Nanobody mutations against a cyanobacterial protein

The target is a glycosyl transferase family 3 N-terminal domain-containing protein from Cyanophyceae, and the sequence used here may be a single domain of it. The binding site is mostly helical and mixes hydrophobic side chains with charged ones. The binder is a 126-residue nanobody (VHH).

Target sequence: MQAQAALPQLSVEQIVERIFTSRKISRADQQWLMSAMLSKDSLSPEDQTLISRLFHSLQKGTIRAVD

Starting nanobody: EVQLVESGGGLVQPGGSLRLSCAASGFILSLWLVSWVRQAPGKGLEWIGRIEPDDDKAYNPSLKSLVTISRDNSKNTLYLQMNSLRAEDTATYYCARNRSLYNLISGDESDSPDYWGQGTTVTVSS

Predicted complex (target, then binder):
């Protein structure tokens, strides 16, 4: 949908919640999160925590990477 | 505004059971490392246990057989089930949200409470 592509903003919280619910992280999710972390815009302390918990769960294997 | 409100404390006889609740508002509880801590009168803080977003749980080894942590995501609420209570379990019980950071490069973790509830008091007395 072209009009929604101009304005929609996914929050870190929404993406992390979906990933923890499914226990799966897609390559698109990984790319989105990596872009957010490398952005010149600062991440809030809360968003940093959410991303950090997600990567910790990936390292432990409780969330699986999928294509 | 992040808030944590403990409830369910009261007077209980030795050997009894009690379930404490921690109602969270201002954040999605299931996405955070959350923990239970207690403080007996005149004593320091004692860590009870924690639950992580991936449902991994850890407990204080001295309390592990007596306590169970659970979470109801639909109610945004954390629970502490306590069984076989003893007089030494008399304390004020707190829940805490933890800021836990994982460094992707070093693999180091840091973990510190950033919000606490005001506590609920449990008294175990015959």
């Amino acid at each position: 949908m072209q009009a929604q592509a101009a304005l929609p903003q996914l929050s870190v919280e929404q993406i992390v919640e979906r990933i923890f619910t499914s226990r799966k992280i897609s390559r698109a999710d990984q790319q989105w999160l990596m872009s957010a972390m490398l952005s010149k815009d600062s991440l809030s302390p809360e968003d940093q925590t959410l991303i950090s918990r997600l990567f910790h769960s990936l390292q432990k294997g409780t969330i699986r990477a999928v294509d | 505004e992040v808030q944590l409100v403990e409830s369910g404390g009261g007077l209980v006889q030795p050997g009894g059971s009690l379930r404490l609740s921690c109602a969270a508002s201002g954040f999605i509880l299931s996405l955070w490392l959350v923990s239970w801590v207690r403080q007996a009168p005149g004593k320091g803080l004692e860590w009870i246990g924690r639950i992580e977003p991936d449902d991994d749980k850890a407990y204080n080894p001295s309390l592990k057989s007596l306590v169970t942590i659970s979470r109801d995501n639909s109610k945004n609420t954390l629970y502490l089930q306590m069984n076989s209570l003893r007089a030494e379990d008399t304390a004020t019980y707190y829940c805490a949200r933890n800021r836990s950071l994982y460094n992707l490069i070093s693999g180091d973790e840091s973990d510190s409470p950033d919000y606490w509830g005001q506590g609920t008091t449990v008294t175990v007395s015959s």

Residues are numbered sequentially along each chain, not by an antibody scheme. At the start, the nanobody's CDR1 loop lies against target residues that include Phe20 and Leu50, CDR2 faces the target's basic Arg23, Arg53 and Lys60, and CDR3 runs along the target from Glu46 to Gln59.

All structures and effects described here are computed, and none comes from experiment. Each step makes one mutation in the current lead, the best nanobody so far, which at first is the starting sequence.

1. Problem: The binder's Trp32, in CDR1, rests against target Glu46, Thr49 and Leu50. Does binding get worse or better with Trp32Ser? Solution: Far worse, the prediction says, and the starting design remains the current lead. The variant cannot be placed reliably on the target. Serine is probably too small to cover the surface that the aromatic ring buries.

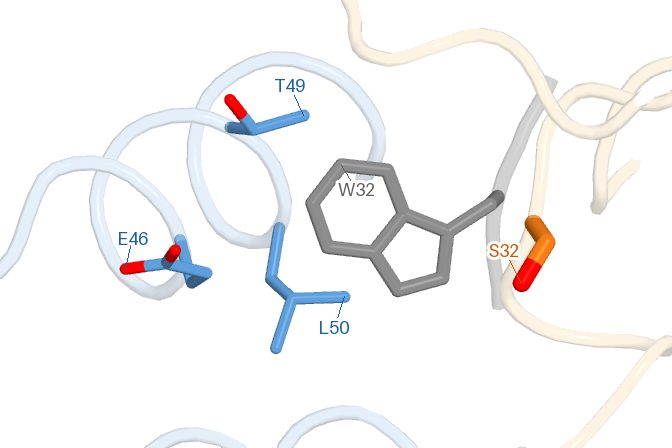
Trp32Ser beside target Glu46, Thr49 and Leu50, with the old side chain in gray, the new one in orange and target residues in blue. These views use one predicted model apiece and draw its polar contacts as dashes; the description keeps to bonds found in a majority of the models.

2. Problem: The binder's Asp56, in CDR2, forms a salt bridge with target Lys60. What consequence does Asp56Gly have for binding? Solution: Predicted binding becomes much weaker, so the mutation is dropped. No trustworthy complex emerges. Glycine offers the lysine no charge, and its flexibility may also loosen the loop.

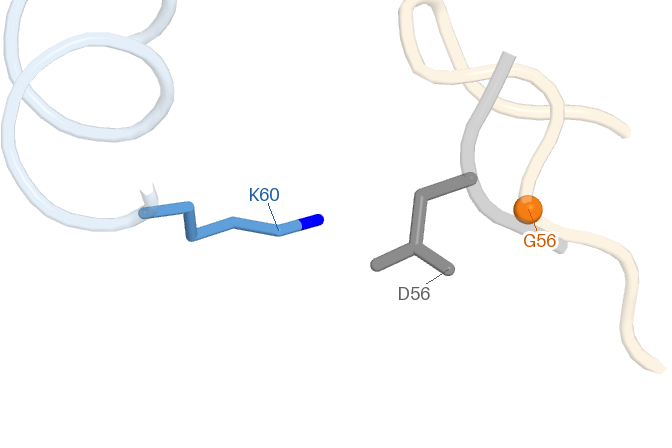
Asp56Gly, shown with target Lys60.

3. Problem: Asp56Trp replaces the same partner of target Lys60 with a large aromatic residue. If this were the only difference from the current lead, would binding remain the same? Solution: No, it is expected to fall sharply, and Asp56 stays. The bound arrangement is again uncertain. Since a tiny residue and a bulky one fare alike, the missing negative charge is the likeliest common cause.

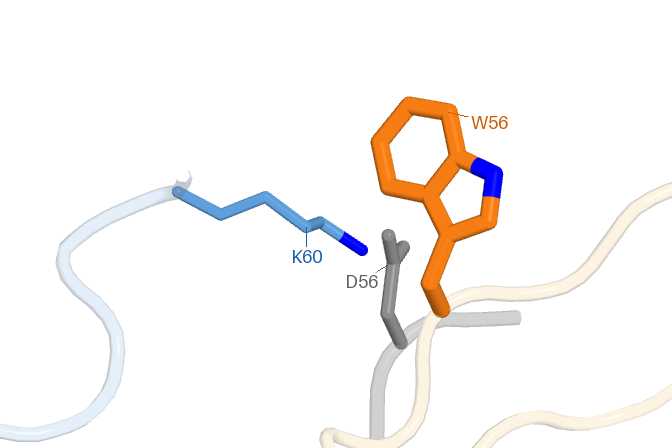
Asp56Trp, shown with target Lys60.

4. Problem: The binder's Glu52, in CDR2, makes salt bridges with target Arg53 and Lys60. Is binding better or worse with Glu52Met? Solution: Much worse in the model, so the current lead stands. The variant finds no dependable position on the target. Methionine has a similar reach to glutamate but is neutral, which presumably deprives both basic residues of a partner.

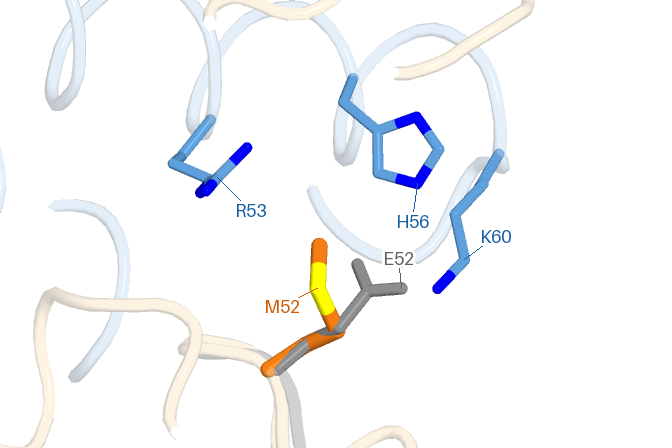
Glu52Met among target Arg53, His56 and Lys60.

5. Problem: The binder's Arg99, in CDR3, leans on target Thr49. What does the charge reversal Arg99Asp do to binding? Solution: Very little; computed binding is about the same, and Arg99 is retained. The aspartate hydrogen-bonds to that threonine, and binder Leu31 gains a contact with target Glu13. The new interactions may simply offset the lost packing, suggesting that charge matters little here.

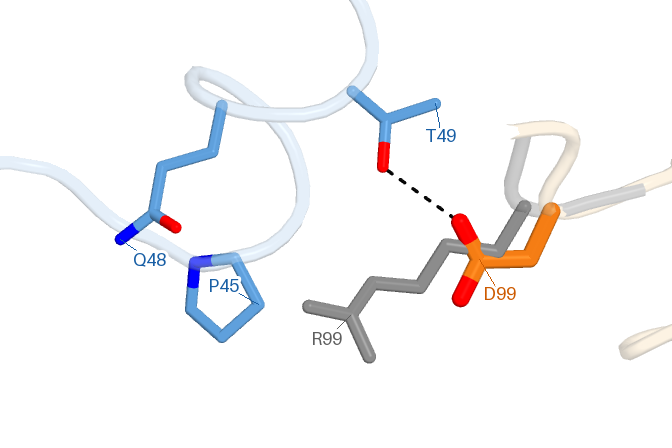
Arg99Asp near target Pro45, Gln48 and Thr49.

6. Problem: The binder's Leu101, in CDR3, also touches target Thr49. With Leu101Asp as the only change, would binding stay the same? Solution: No, it is predicted to increase, and this variant becomes the current lead. Asp101 forms a salt bridge with target Lys40. Nearby, binder Tyr102 gains a backbone hydrogen bond to that lysine while losing touch with target Gln59, and binder Leu104 now meets target Met37. The charge pair probably anchors this stretch of CDR3 and helps its neighbors settle.

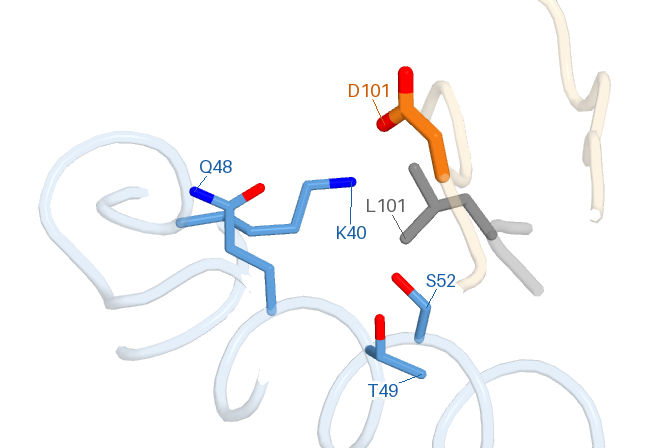
Leu101Asp with target Lys40, Gln48, Thr49 and Ser52.

7. Problem: In the current lead, Asp54 of CDR2 pairs with target Lys60 and both touches and hydrogen-bonds to target Thr62. Does Asp54Gln make binding worse or better? Solution: Far worse, by the calculation, and Asp54 is kept. The complex is too uncertain for new contacts to be read. Glutamine can still form hydrogen bonds, but it is longer and uncharged, so it likely suits neither the spacing nor the lysine.

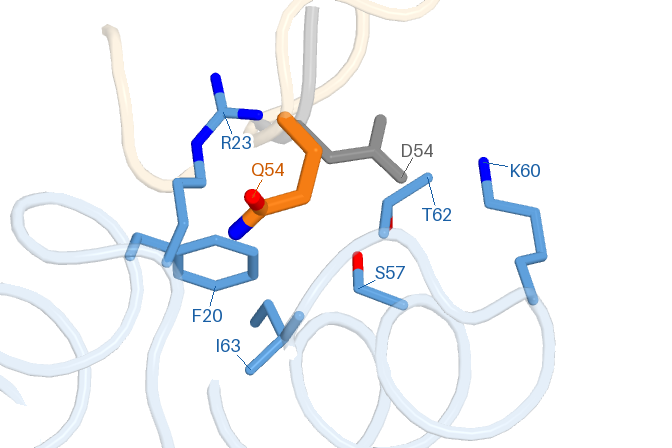
Asp54Gln, laid onto the current lead's pose, with target Phe20, Arg23, Ser57, Lys60, Thr62 and Ile63.

8. Problem: The binder's Leu33, in CDR1, lies against target Arg53. How does Leu33Arg affect binding? Solution: Modelled binding becomes far weaker, and the mutation is set aside. No reliable binding mode is found. A plausible reason is repulsion, since the mutation puts a positive charge directly beside the target's arginine.

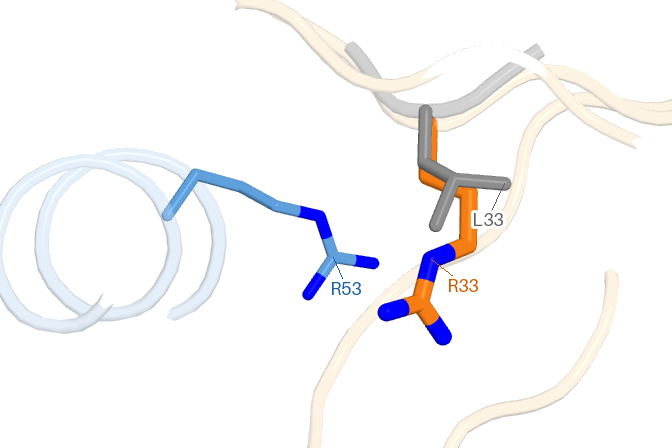
Leu33Arg next to target Arg53.

9. Problem: Asp54Trp puts an indole ring where the binder's aspartate engages target Lys60 and Thr62. Would binding be unchanged? Solution: No, a large decrease is predicted, and the current lead holds. Trp54 touches target Phe20, Arg23, Ser57, Thr62 and Ile63 and hydrogen-bonds to the backbone of that phenylalanine, while binder Ile28 gains a backbone hydrogen bond to target Glu13. However, binder positions 52 and 54 lose their salt bridges to target Lys60, binder Asp55 loses its bridge to target Arg23, and binder Leu33 parts from target Arg53. Extra packing apparently cannot make up for the disrupted charge network.

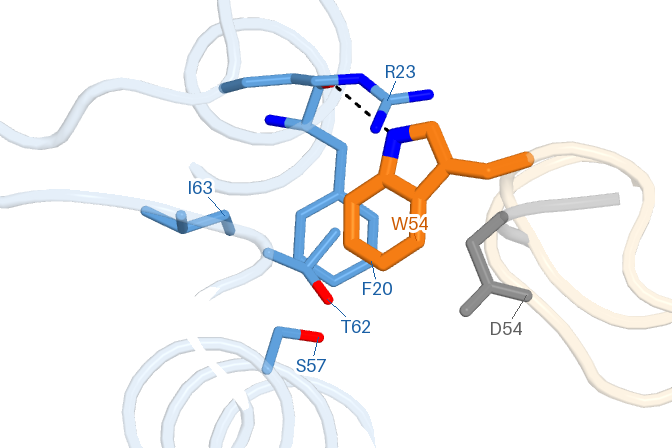
Asp54Trp, with the old binder laid onto the new pose, beside target Phe20, Arg23, Ser57, Thr62 and Ile63.

10. Problem: The binder's Asp56 still pairs with target Lys60. Now that the current lead carries Leu101Asp, does Asp56Gly bind better or worse than it? Solution: Far worse, according to the model, so Asp56 remains. As in step 2, there is no credible placement on the target. The added salt bridge in CDR3 does not seem to make this one in CDR2 dispensable.

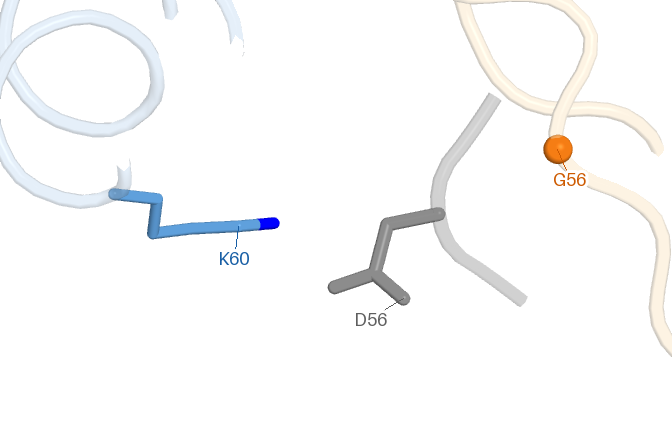
Asp56Gly in the Leu101Asp design, shown with target Lys60.

11. Problem: The binder's Trp32 covers target Glu46, Thr49 and Leu50. What consequence does Trp32Lys have? Solution: Binding is expected to become much weaker, and the mutation is not kept. Lysine could in principle pair with the glutamate, but no dependable structure supports this. A flexible, charged chain is probably a poor substitute for a flat ring against the threonine and leucine.

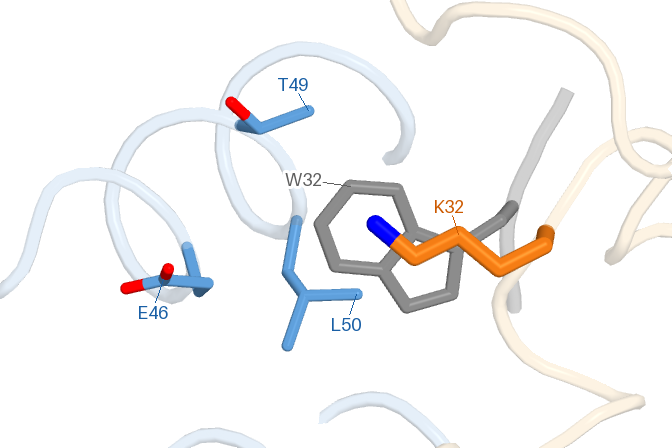
Trp32Lys beside target Glu46, Thr49 and Leu50.

12. Problem: The binder's Arg97, in CDR3, forms a salt bridge with target Glu46. If Arg97Lys were the only difference, would binding hold steady? Solution: No, computed binding drops steeply, and Arg97 stays. The variant's position on the target is unresolved, so contacts cannot explain the loss. Because the charge is preserved, arginine's longer reach or its flat, hydrogen-bonding guanidinium group may be what counts.

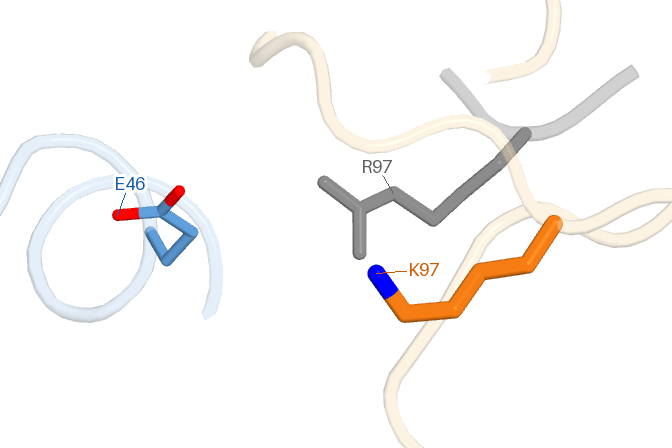
Arg97Lys, shown with target Glu46.

13. Problem: In the current lead, Glu52 makes a salt bridge with target Lys60. Does binding get worse or better with Glu52Ser? Solution: The prediction is much worse, and Glu52 is retained. No convincing complex forms in the model. Small, polar serine falls short just as methionine does in step 4, which points to a need for the carboxylate.

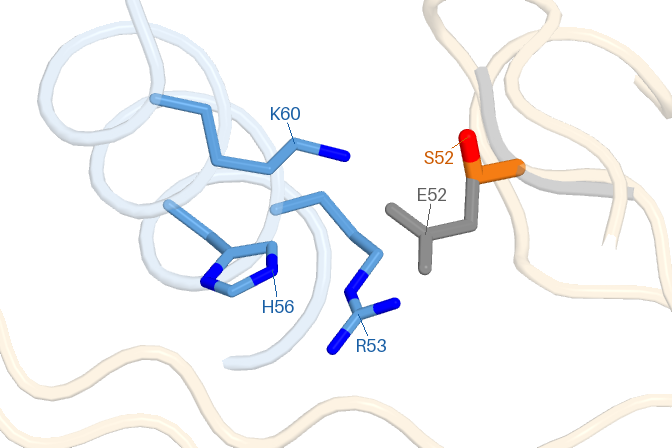
Glu52Ser, laid onto the current lead's pose, with target Arg53, His56 and Lys60.

14. Problem: Trp32Tyr changes the binder's ring that sits on target Glu46, Thr49 and Leu50. What follows for binding? Solution: Predicted binding becomes far stronger, and the variant, which also carries Leu101Asp, is now the current lead. Tyr32 keeps the contacts with target Thr49 and Leu50 but leaves the glutamate. Binder Glu52 regains its salt bridge with target Arg53, and binder Ser100 comes against target Thr49 and Arg53. Unlike serine or lysine, tyrosine preserves an aromatic face, and being smaller than tryptophan it may let neighboring loops sit closer.

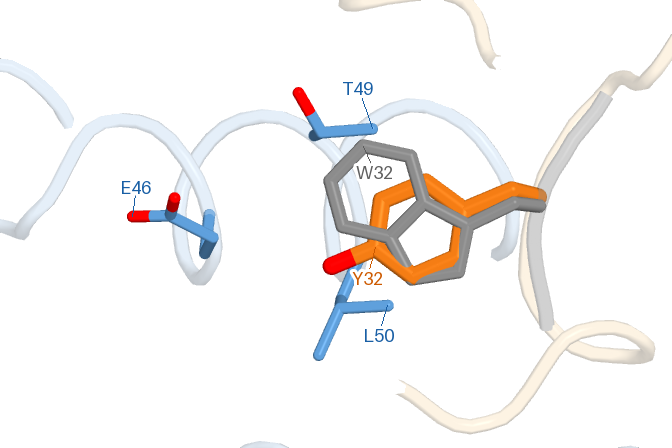
Trp32Tyr beside target Glu46, Thr49 and Leu50.

15. Problem: The binder's Glu109, in CDR3, touches target His56 and hydrogen-bonds to it. With Glu109Ile as the sole difference, would binding remain the same? Solution: No, it is expected to increase, and the mutation joins the current lead. Ile109 rests on the histidine without the hydrogen bond. The contacts alone do not explain the gain, though a nonpolar side chain may cost less to bury than a carboxylate.

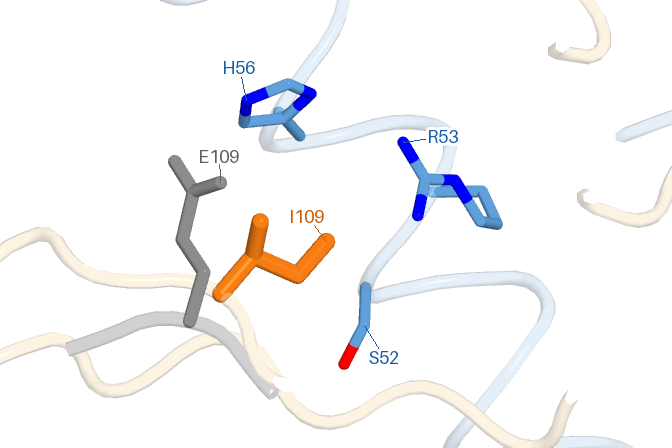
Glu109Ile near target Ser52, Arg53 and His56.

16. Problem: The binder's Asp111, in CDR3, forms a salt bridge with target Arg53. Is binding worse or better with Asp111Asn? Solution: Most likely neither, as the prediction is about the same, and the current lead keeps Asp111. Asparagine hydrogen-bonds to the same arginine, so a neutral polar partner of similar shape appears to be enough.

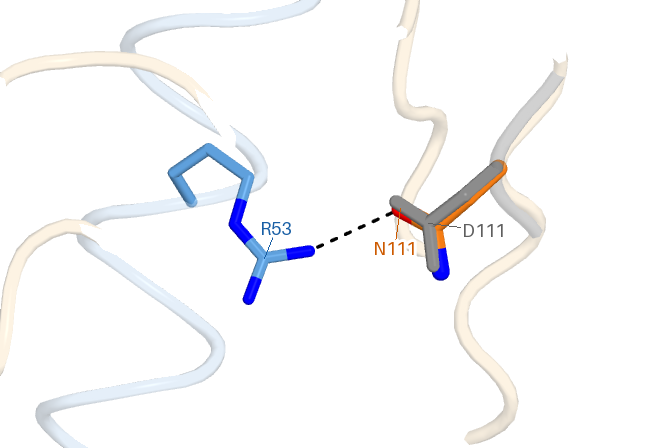
Asp111Asn next to target Arg53.

The best design overall is the one from step 15, carrying Trp32Tyr, Leu101Asp and Glu109Ile. It is predicted to bind far better than the starting nanobody, and its interface is modelled with confidence.

Final nanobody: EVQLVESGGGLVQPGGSLRLSCAASGFILSLYLVSWVRQAPGKGLEWIGRIEPDDDKAYNPSLKSLVTISRDNSKNTLYLQMNSLRAEDTATYYCARNRSDYNLISGDISDSPDYWGQGTTVTVSS

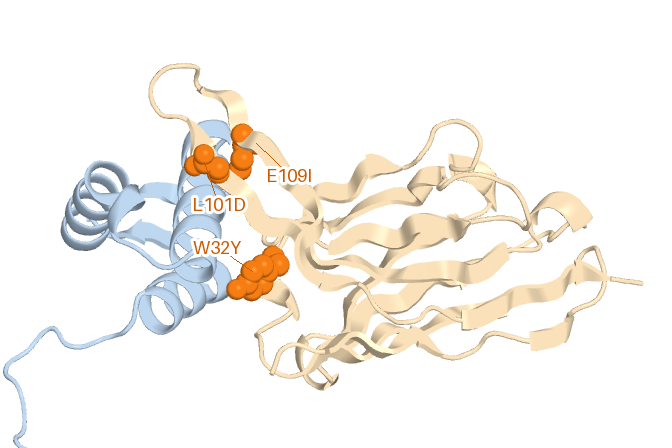
The whole final complex, with the target in pale blue, the binder in pale orange and the side chains that differ from the start as orange spheres.

What does this target want from a binder? The predictions favor an acidic CDR2, where Glu52, Asp54 and Asp56 surround target Lys60, with further salt bridges from binder Glu52 to target Arg53 and from binder Asp55 to target Arg23. In CDR1 they favor an aromatic ring at position 32, tyrosine over tryptophan, against target Thr49 and Leu50, and leucine at position 33 against target Arg53. In CDR3 they favor arginine at 97 for target Glu46, aspartate at 101 for target Lys40, and nonpolar isoleucine at 109 for target His56. Binder Tyr102 and Leu104 add packing around target Met37 and Phe55, although no step tests them.

Binder positions 99 and 111 each tolerate the one polar replacement tried. The predictions argue against removing the charge at binder positions 52, 54 or 56, even in exchange for more packing. They also disfavor serine or lysine at 32, arginine at 33, and treating lysine as interchangeable with arginine at 97.